# Editing a nanobody against a PqqD family peptide chaperone

How can a nanobody grip a surface made of both strands and helices? Such a site mixes oily side chains, charges and backbone groups, and each polar atom that is buried needs a partner to replace the water it loses. The target here is the HPr-rel-A system PqqD family peptide chaperone from Zoogloeaceae.

Target sequence, possibly a single domain: MNGPSAPQPHLLEAVWEDGAALYDRRSGDTHLLDTFTLAVLHAARAVGADPAAIHARLADSGNPQEYELSRIESALDQLMAAHLL

Starting nanobody: QVQLVETGGGLVQAGGSLRLSCVASGGTSSILIMGWFRQAPGKERDFVAGIFLKIGETYYQDSVKGRFTISRDNAKNTVYLQMNSLKPEDTAVYYCKATLRGRGSLSKGEDVWGRGTLVTVSS

Structure prediction before any mutation:
Amino acid sequence: MNGPSAPQPHLLEAVWEDGAALYDRRSGDTHLLDTFTLAVLHAARAVGADPAAIHARLADSGNPQEYELSRIESALDQLMAAHLL
Amino acid sequence: QVQLVETGGGLVQAGGSLRLSCVASGGTSSILIMGWFRQAPGKERDFVAGIFLKIGETYYQDSVKGRFTISRDNAKNTVYLQMNSLKPEDTAVYYCKATLRGRGSLSKGEDVWGRGTLVTVSS
Repeated sequence: MNGPSAPQPHLLEAVWEDGAALYDRRSGDTHLLDTFTLAVLHAARAVGADPAAIHARLADSGNPQEYELSRIESALDQLMAAHLL
Repeated sequence: QVQLVETGGGLVQAGGSLRLSCVASGGTSSILIMGWFRQAPGKERDFVAGIFLKIGETYYQDSVKGRFTISRDNAKNTVYLQMNSLKPEDTAVYYCKATLRGRGSLSKGEDVWGRGTLVTVSS
């Protein structure tokens, strides 16, 4: 199911100009993300892990052609494998 | 290789204060985040506080928010944990952790741990 995901209160997020860190309070792991992957994560939380819906959301936010569908799909696969979605 | 040394632990009465220090050495330019974790007897290691060194942004476990403050001194490669209004449940070995730079669009940061410093809060 690709609907909006529930909040993840166990993840603490720090964001800087060119990346982010997510700390998982349950596992103790820290995940380091670039700005593109962070944008995909935030979009997936809002609209679900659906590449087309994510693409539409990111295009509406003023970054239309930087977010190719195949790149979004790759970021989603990585995020799901890391259990961040 | 990055190494971390904690100091400042000890015995304190409830309501008291302690300041922990963590000095980093070796390859410190690769450190993105430093933080404190604690392990009480019979419990798993649990997050306390963290700081992103480049911008100074801080994070706290809810149970310590308002009582503990993490800070940094970049010139000394040191982070501090100021612990105020201490309670017996704060008794634990406190560990410093550093998370090193990763590569790629998504990576798990490499963690380095200190040996720990014991904090005992008497009732």

All structures and binding effects are estimates from modelling, untested by experiment. Numbering runs sequentially along each chain, not by an antibody scheme. Every variant is made from, and compared with, the incumbent, the best design so far.

## K54S

What happens when binder Lys54, in CDR2, becomes serine? Computed binding stays level. Neither residue holds a steady contact with the target, so the lost charge apparently has little to do in this pose. The starting design remains the incumbent.

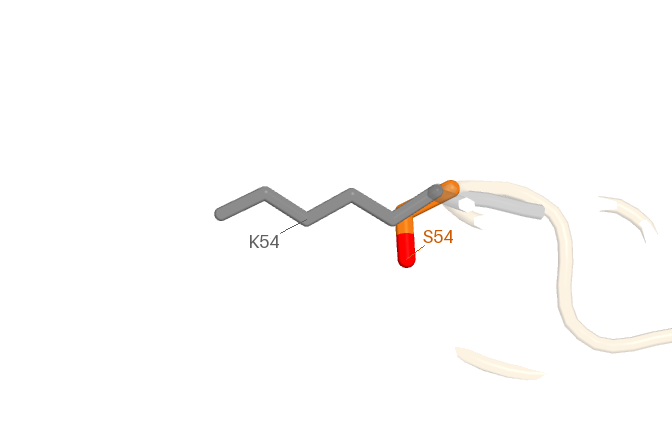
K54S, with no target residue near enough to draw; close-ups show old side chains in gray, new ones in orange and target residues in blue. These views use one predicted model apiece and draw its polar contacts as dashes; the discussion ignores those that don't recur across predictions.

## R101S, R103S and S105G

How does CDR3 respond to three smaller residues? The modelled interaction is about as strong as before, and the edits are dropped. Position 101 only grazes target Leu32, and 103 has no steady partner. Gly105 gives up the serine's hydrogen bonds to target Thr37 and Gln78 but keeps its backbone pairing with Asp34. Gains and losses could be cancelling.

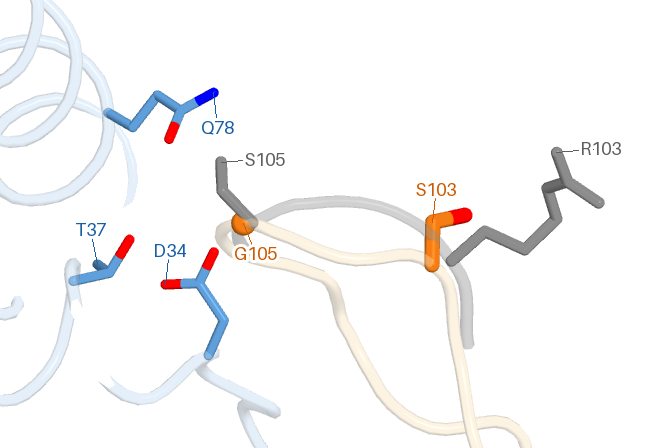
S105G and R103S, with target Asp34, Thr37 and Gln78.

## Y59R

What does arginine do in place of Tyr59, in CDR2? It leaves computed binding essentially unchanged. Tyrosine packs against target Leu12, Glu13 and Ala14 and hydrogen-bonds to the backbone of the last two. Arginine retains only the bond to Glu13, which suggests that the tyrosine's contacts are replaceable. The incumbent stands.

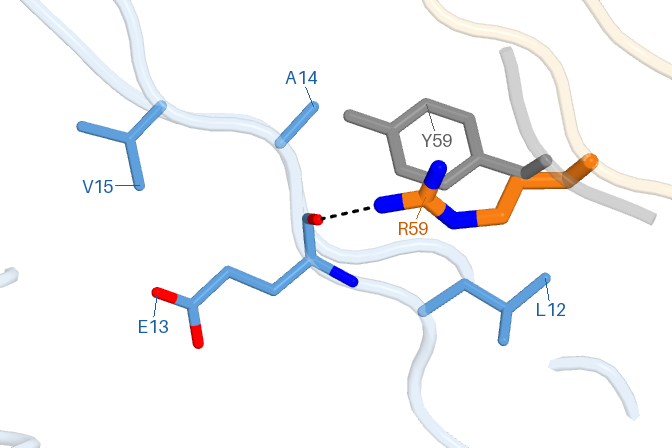
Y59R beside target Leu12, Glu13, Ala14 and Val15.

## Y59F and S107V

What follows from removing a hydroxyl in both CDR2 and CDR3? Computed binding goes up, and this variant becomes the incumbent. Phe59 forgoes the tyrosine's hydrogen bonds and lies against target Leu12 and Tyr23. Val107 preserves the serine's backbone pairing with target Leu32 and adds side-chain packing on it, a natural role for a branched residue that favors strands. Better nonpolar burial is a plausible cause, though neither edit can be credited alone.

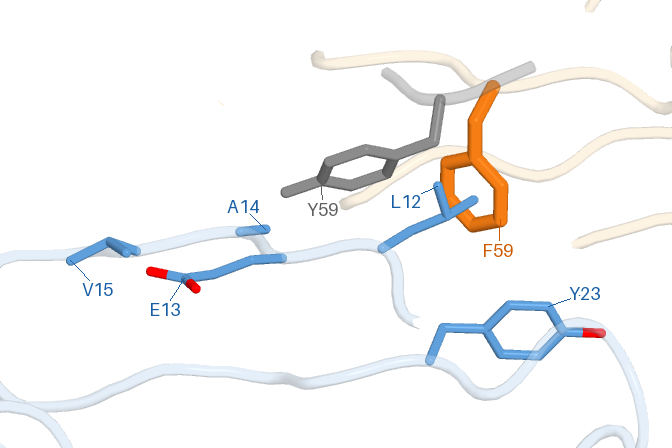
Y59F with target Leu12, Glu13, Ala14, Val15 and Tyr23.

## F59M

How does methionine compare with the ring at binder position 59? The modelled interaction holds steady. The flexible chain trades target Leu12 and Tyr23 for Ala14, so this nonpolar patch seems to accept more than one packing arrangement. Phe59 stays.

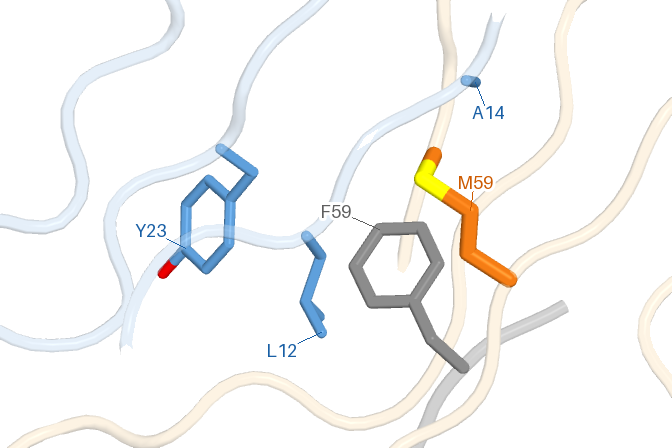
F59M near target Leu12, Ala14 and Tyr23.

## R101S

What does this CDR3 edit do on its own? The modelled interaction gets stronger, and Ser101 is carried forward. Both arginine and serine merely brush target Leu32, so the contacts do not explain the gain. The same edit brought no net benefit earlier, with two companions and a different incumbent.

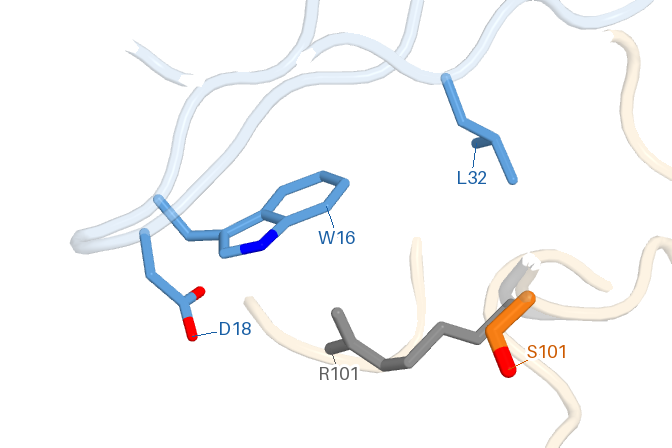
R101S with target Trp16, Asp18 and Leu32.

## L106N

What happens when Leu106, in CDR3, gives way to a polar residue of similar size? Computed binding goes down sharply, and leucine is retained. It sits among target Leu33, Gln78, Leu79 and Leu84, a largely oily pocket between strand and helix. Asparagine instead hydrogen-bonds to target Leu32, Asp34, Thr37 and Gln78, while binder Ser105 loses its own bonds. The new polar contacts probably cannot repay the lost burial and the disturbed neighbor.

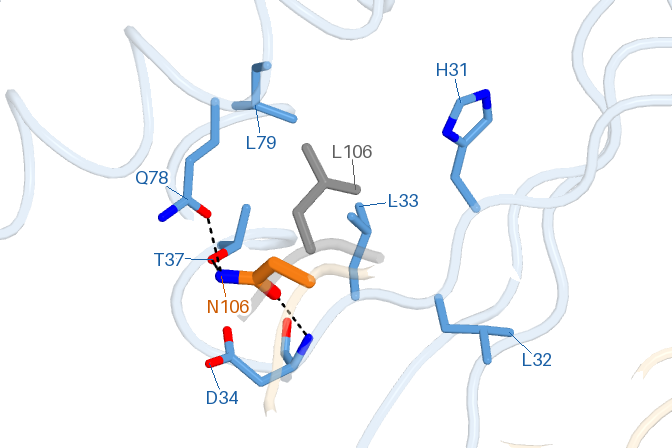
L106N amid target Leu32, Leu33, Asp34, Thr37, Gln78 and Leu79.

## T99D and L106P

How do aspartate and proline fare together in CDR3? The modelled interaction gets weaker, so both are discarded. Asp99 still packs on target Thr30 and adds a hydrogen bond to it. Pro106 keeps target Leu33, Gln78 and Leu79 but falls short of Leu84, and binder Ser105 rearranges, releasing Thr37 and Gln78. A less completely filled pocket or the cost of burying a charge could be responsible.

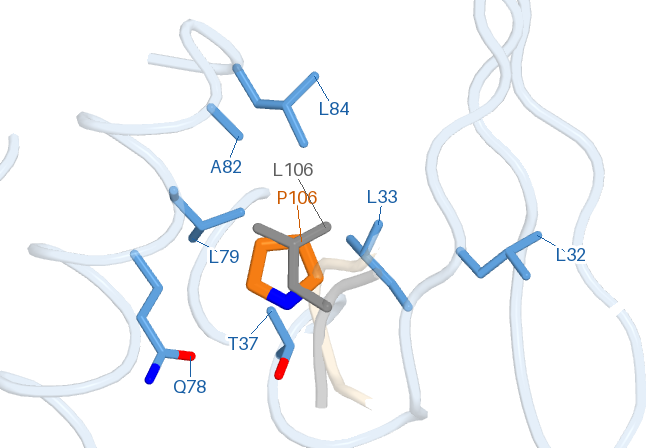
L106P with target Leu33, Gln78, Leu79, Ala82 and Leu84.

## S101A

What is the hydroxyl of binder Ser101 worth? Computed binding hardly moves without it. Alanine skims target Leu32 just as serine does, implying that the earlier gain owes more to removing arginine than to any bond from serine. The incumbent keeps Ser101.

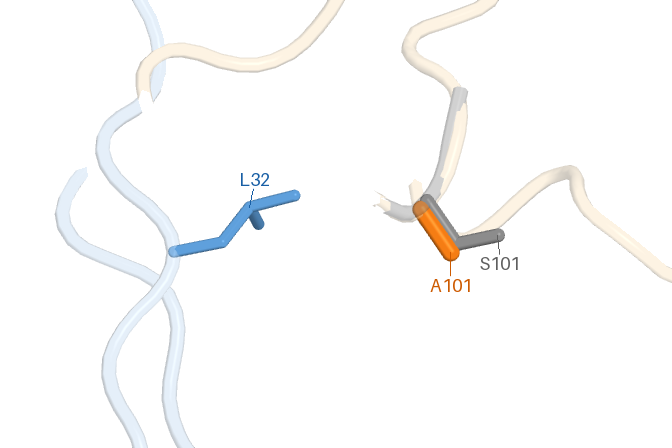
S101A next to target Leu32.

## T99G

What happens when binder Thr99 loses its side chain? The modelled interaction gets much weaker, and the edit is rejected. Threonine rests on target Thr30, whereas the glycine variant has no reliable predicted pose. Glycine removes that packing and frees the backbone, so Thr99 may help hold CDR3 in shape as well as touch the target.

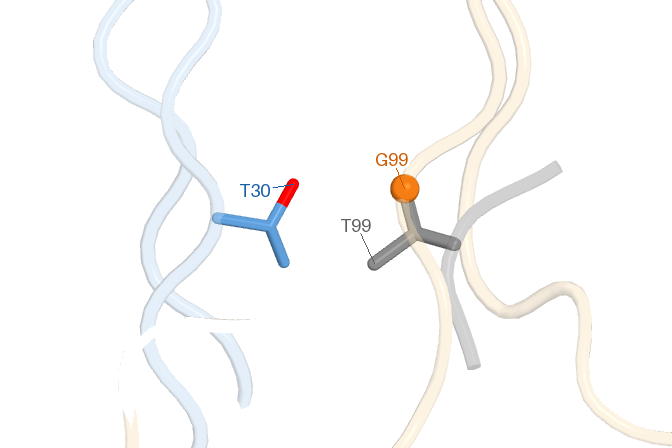
T99G at target Thr30.

## I55G, F59L and L100E

What comes of two smaller CDR2 residues and an acid in CDR3? Computed binding goes down, leaving the incumbent in place. Gly55 loses the isoleucine's contact with target Ala14, Leu59 exchanges Tyr23 for Ala14 while keeping Leu12, and position 100 remains at the fringe of target Leu32. Binder Ile33 and Lys54 also lose their packing. Thinner nonpolar coverage may be the cause, but the edits cannot be separated.

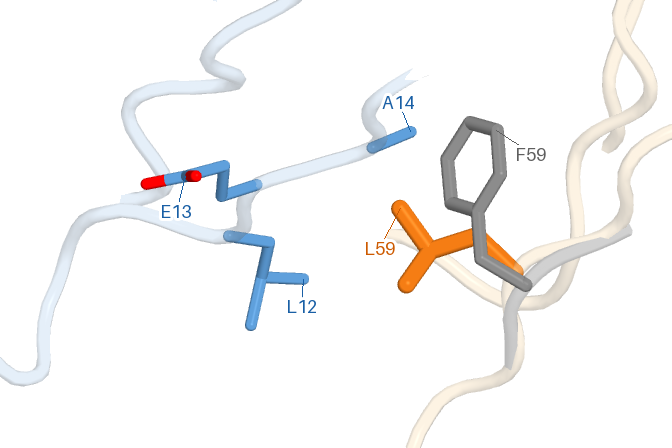
F59L with target Leu12, Glu13 and Ala14, the old binder laid onto the new pose.

## I33V, F52Y and S105L

How does the design take an edit in each CDR? Computed binding goes down steeply, and none is kept. In the incumbent, Ile33 packs on target Thr30, Phe52 covers Ala14 and Ala21, and Ser105 bonds to Asp34, Thr37 and Gln78. The variant cannot be placed with confidence. A shortened side chain, a hydroxyl on a nonpolar patch and extra bulk in a polar spot are all possible culprits.

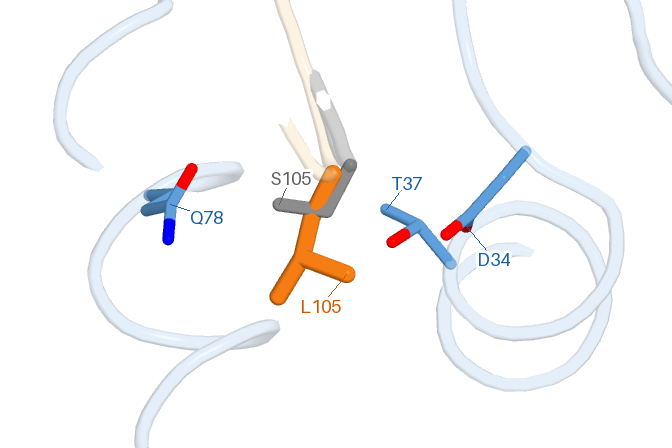
S105L with target Asp34, Thr37 and Gln78.

## G104S, S105L and L106Y

What happens when three consecutive CDR3 residues grow? The modelled interaction becomes far weaker, and the incumbent stays. Gly104 scarcely meets target Asp34, but Ser105 and Leu106 fit closely between the target's strand and helices. Crowding there is a reasonable guess, although no trustworthy pose emerges to show it.

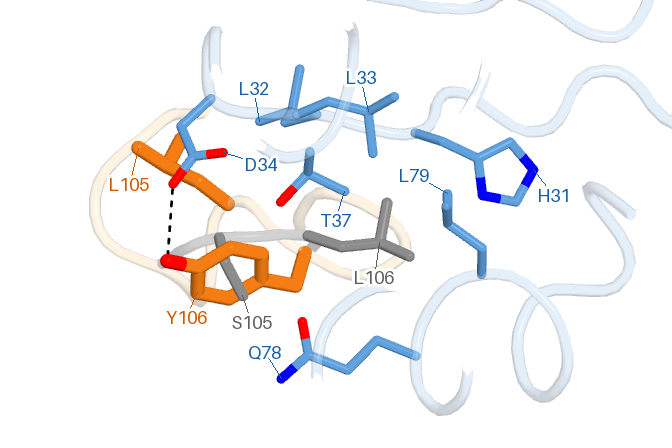
L106Y and S105L near target Leu33, Asp34, Thr37, Gln78 and Leu79.

## K54F and L106Y

What do aromatic rings do at binder positions 54 and 106? Computed binding goes down by a wide margin, and both are dropped. Lys54 packs on target Trp16 in this incumbent, but phenylalanine only grazes it. Tyr106 keeps target Leu33 and Gln78, reaches His31 and Ala82, and loses Leu79 and Leu84. Taken with asparagine and proline, this suggests a pocket best matched by leucine, though K54F may share the blame.

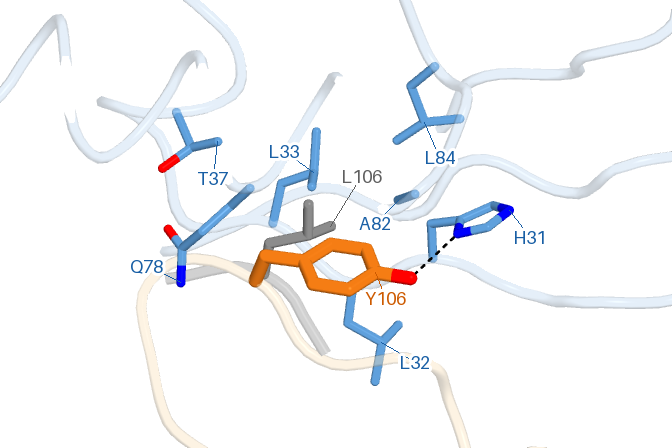
L106Y with target His31, Leu33, Gln78, Ala82 and Leu84.

## K54R, E57Q and S105P

What is the effect of two conservative CDR2 edits plus a CDR3 proline? The modelled interaction shows no real change, so the incumbent stands. Arg54 stays on target Trp16 and adds a salt bridge to Asp18, while position 57 remains peripheral to Glu13 and Ala14. Pro105 loses the bond to target Gln78 but keeps the backbone bonds to Asp34 and Thr37. An added salt bridge does not guarantee a net gain, perhaps because water competes for the charges.

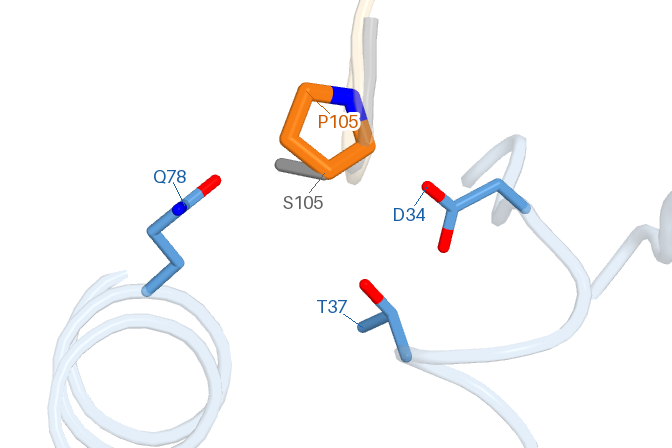
S105P with target Asp34, Thr37 and Gln78.

## S30R, L32V and K97R

What results from two CDR1 edits and an arginine at the base of CDR3? Computed binding goes up, making this the new incumbent. Binder position 30 has no steady contact either way. Val32 packs on target Trp16 and Leu32 as its predecessor does, and Arg97, like lysine, bonds to the backbone of target Gly28. The new contacts arise elsewhere: binder Ile33 reaches target Tyr23, and Phe52 adds Leu12 and Tyr23. The nanobody may sit more snugly on the strands, but which edit causes this is unresolved.

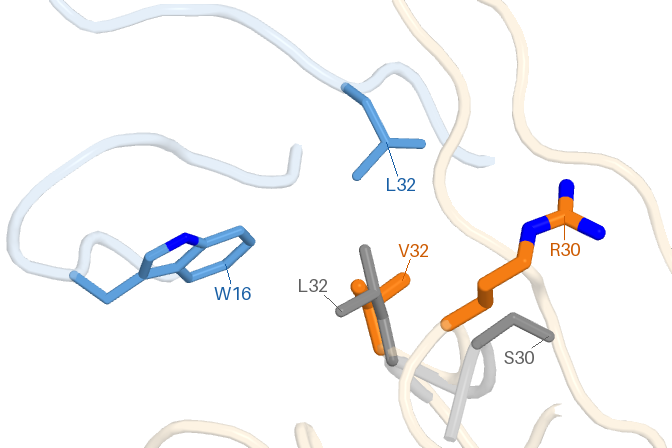
L32V and S30R, with target Trp16 and Leu32.

## G102M and S105P

How does CDR3 fare with methionine at 102 and proline at 105? Computed binding is much the same, and neither edit is adopted. Met102 packs on target Leu32, where glycine has no steady contact. Pro105 again keeps the backbone bonds to target Asp34 and Thr37 without the bond to Gln78, suggesting that the serine's hydroxyl is dispensable.

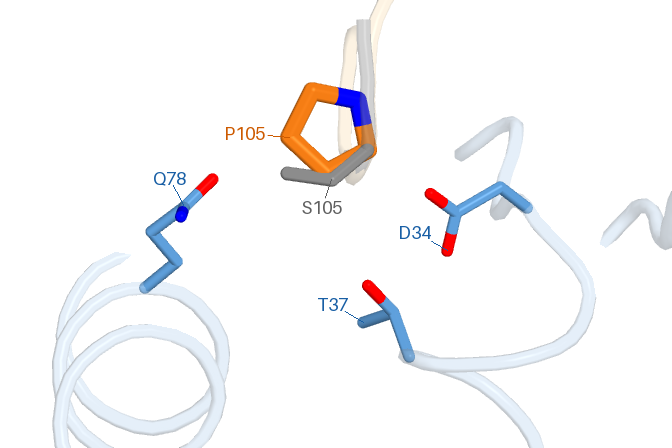
S105P alongside target Asp34, Thr37 and Gln78.

## F52D and S105G

What happens with aspartate at binder position 52 and glycine at 105? The modelled interaction gets drastically weaker, so the incumbent is retained. Phe52 spans target Leu12, Ala14, Ala21 and Tyr23, whereas aspartate touches only Trp16. Binder Ile33, Ile55 and Tyr60 lose contacts too. Gly105 keeps its backbone bonds and is tolerated in an earlier variant, so the likelier cause is a charge replacing the ring on an oily surface.

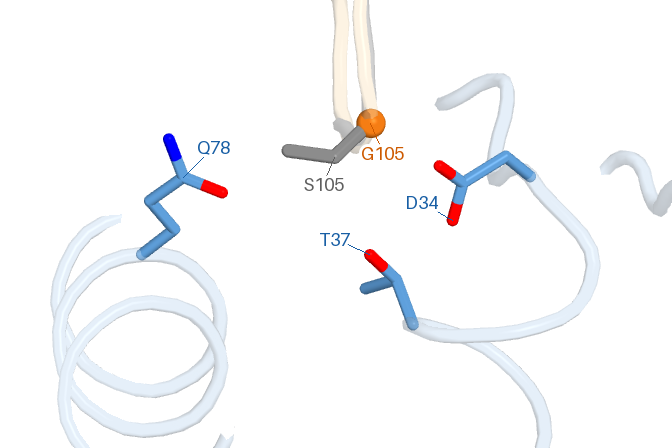
S105G with target Asp34, Thr37 and Gln78.

## What this target wants

The best design carries S30R, L32V, Y59F, K97R, R101S and S107V. Its computed binding is far stronger than that of the start, and its interface is predicted with confidence.

Final nanobody: QVQLVETGGGLVQAGGSLRLSCVASGGTSRIVIMGWFRQAPGKERDFVAGIFLKIGETFYQDSVKGRFTISRDNAKNTVYLQMNSLKPEDTAVYYCRATLSGRGSLVKGEDVWGRGTLVTVSS

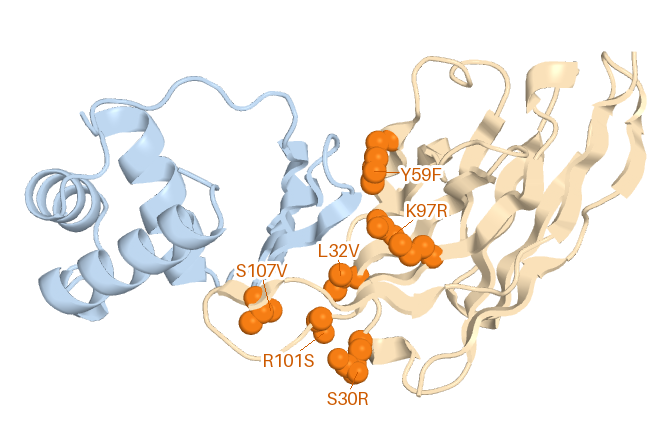
The final complex, with the target pale blue, the binder pale orange and side chains that differ from the start as orange spheres.

The predictions favor a CDR3 that pairs with the target's backbone, through binder positions 105, 107 and 109 against target Asp34, Leu32 and Thr30. They favor leucine at 106, in the pocket of target Leu33, Gln78, Leu79 and Leu84, and threonine at 99, against target Thr30. Basic residues at 97 and 108 meet the backbone of target Gly28 and the charge of Asp29. Position 101 does best with a small side chain, and 105 accommodates serine, glycine or proline.

Across the target's strands, the models favor nonpolar cover: binder Phe52, supported by Ile33, Phe47, Ile55 and phenylalanine or methionine at 59, over Leu12, Ala14, Ala21 and Tyr23. Valines at binder positions 32 and 107 flank target Leu32.

The predictions argue against asparagine at 106 and glycine at 99. From combined edits, and so less certainly, they also discourage tyrosine or proline at 106, leucine at 105 and an acid at 52. Extra hydrogen bonds are not expected to make up for lost nonpolar packing in the pocket.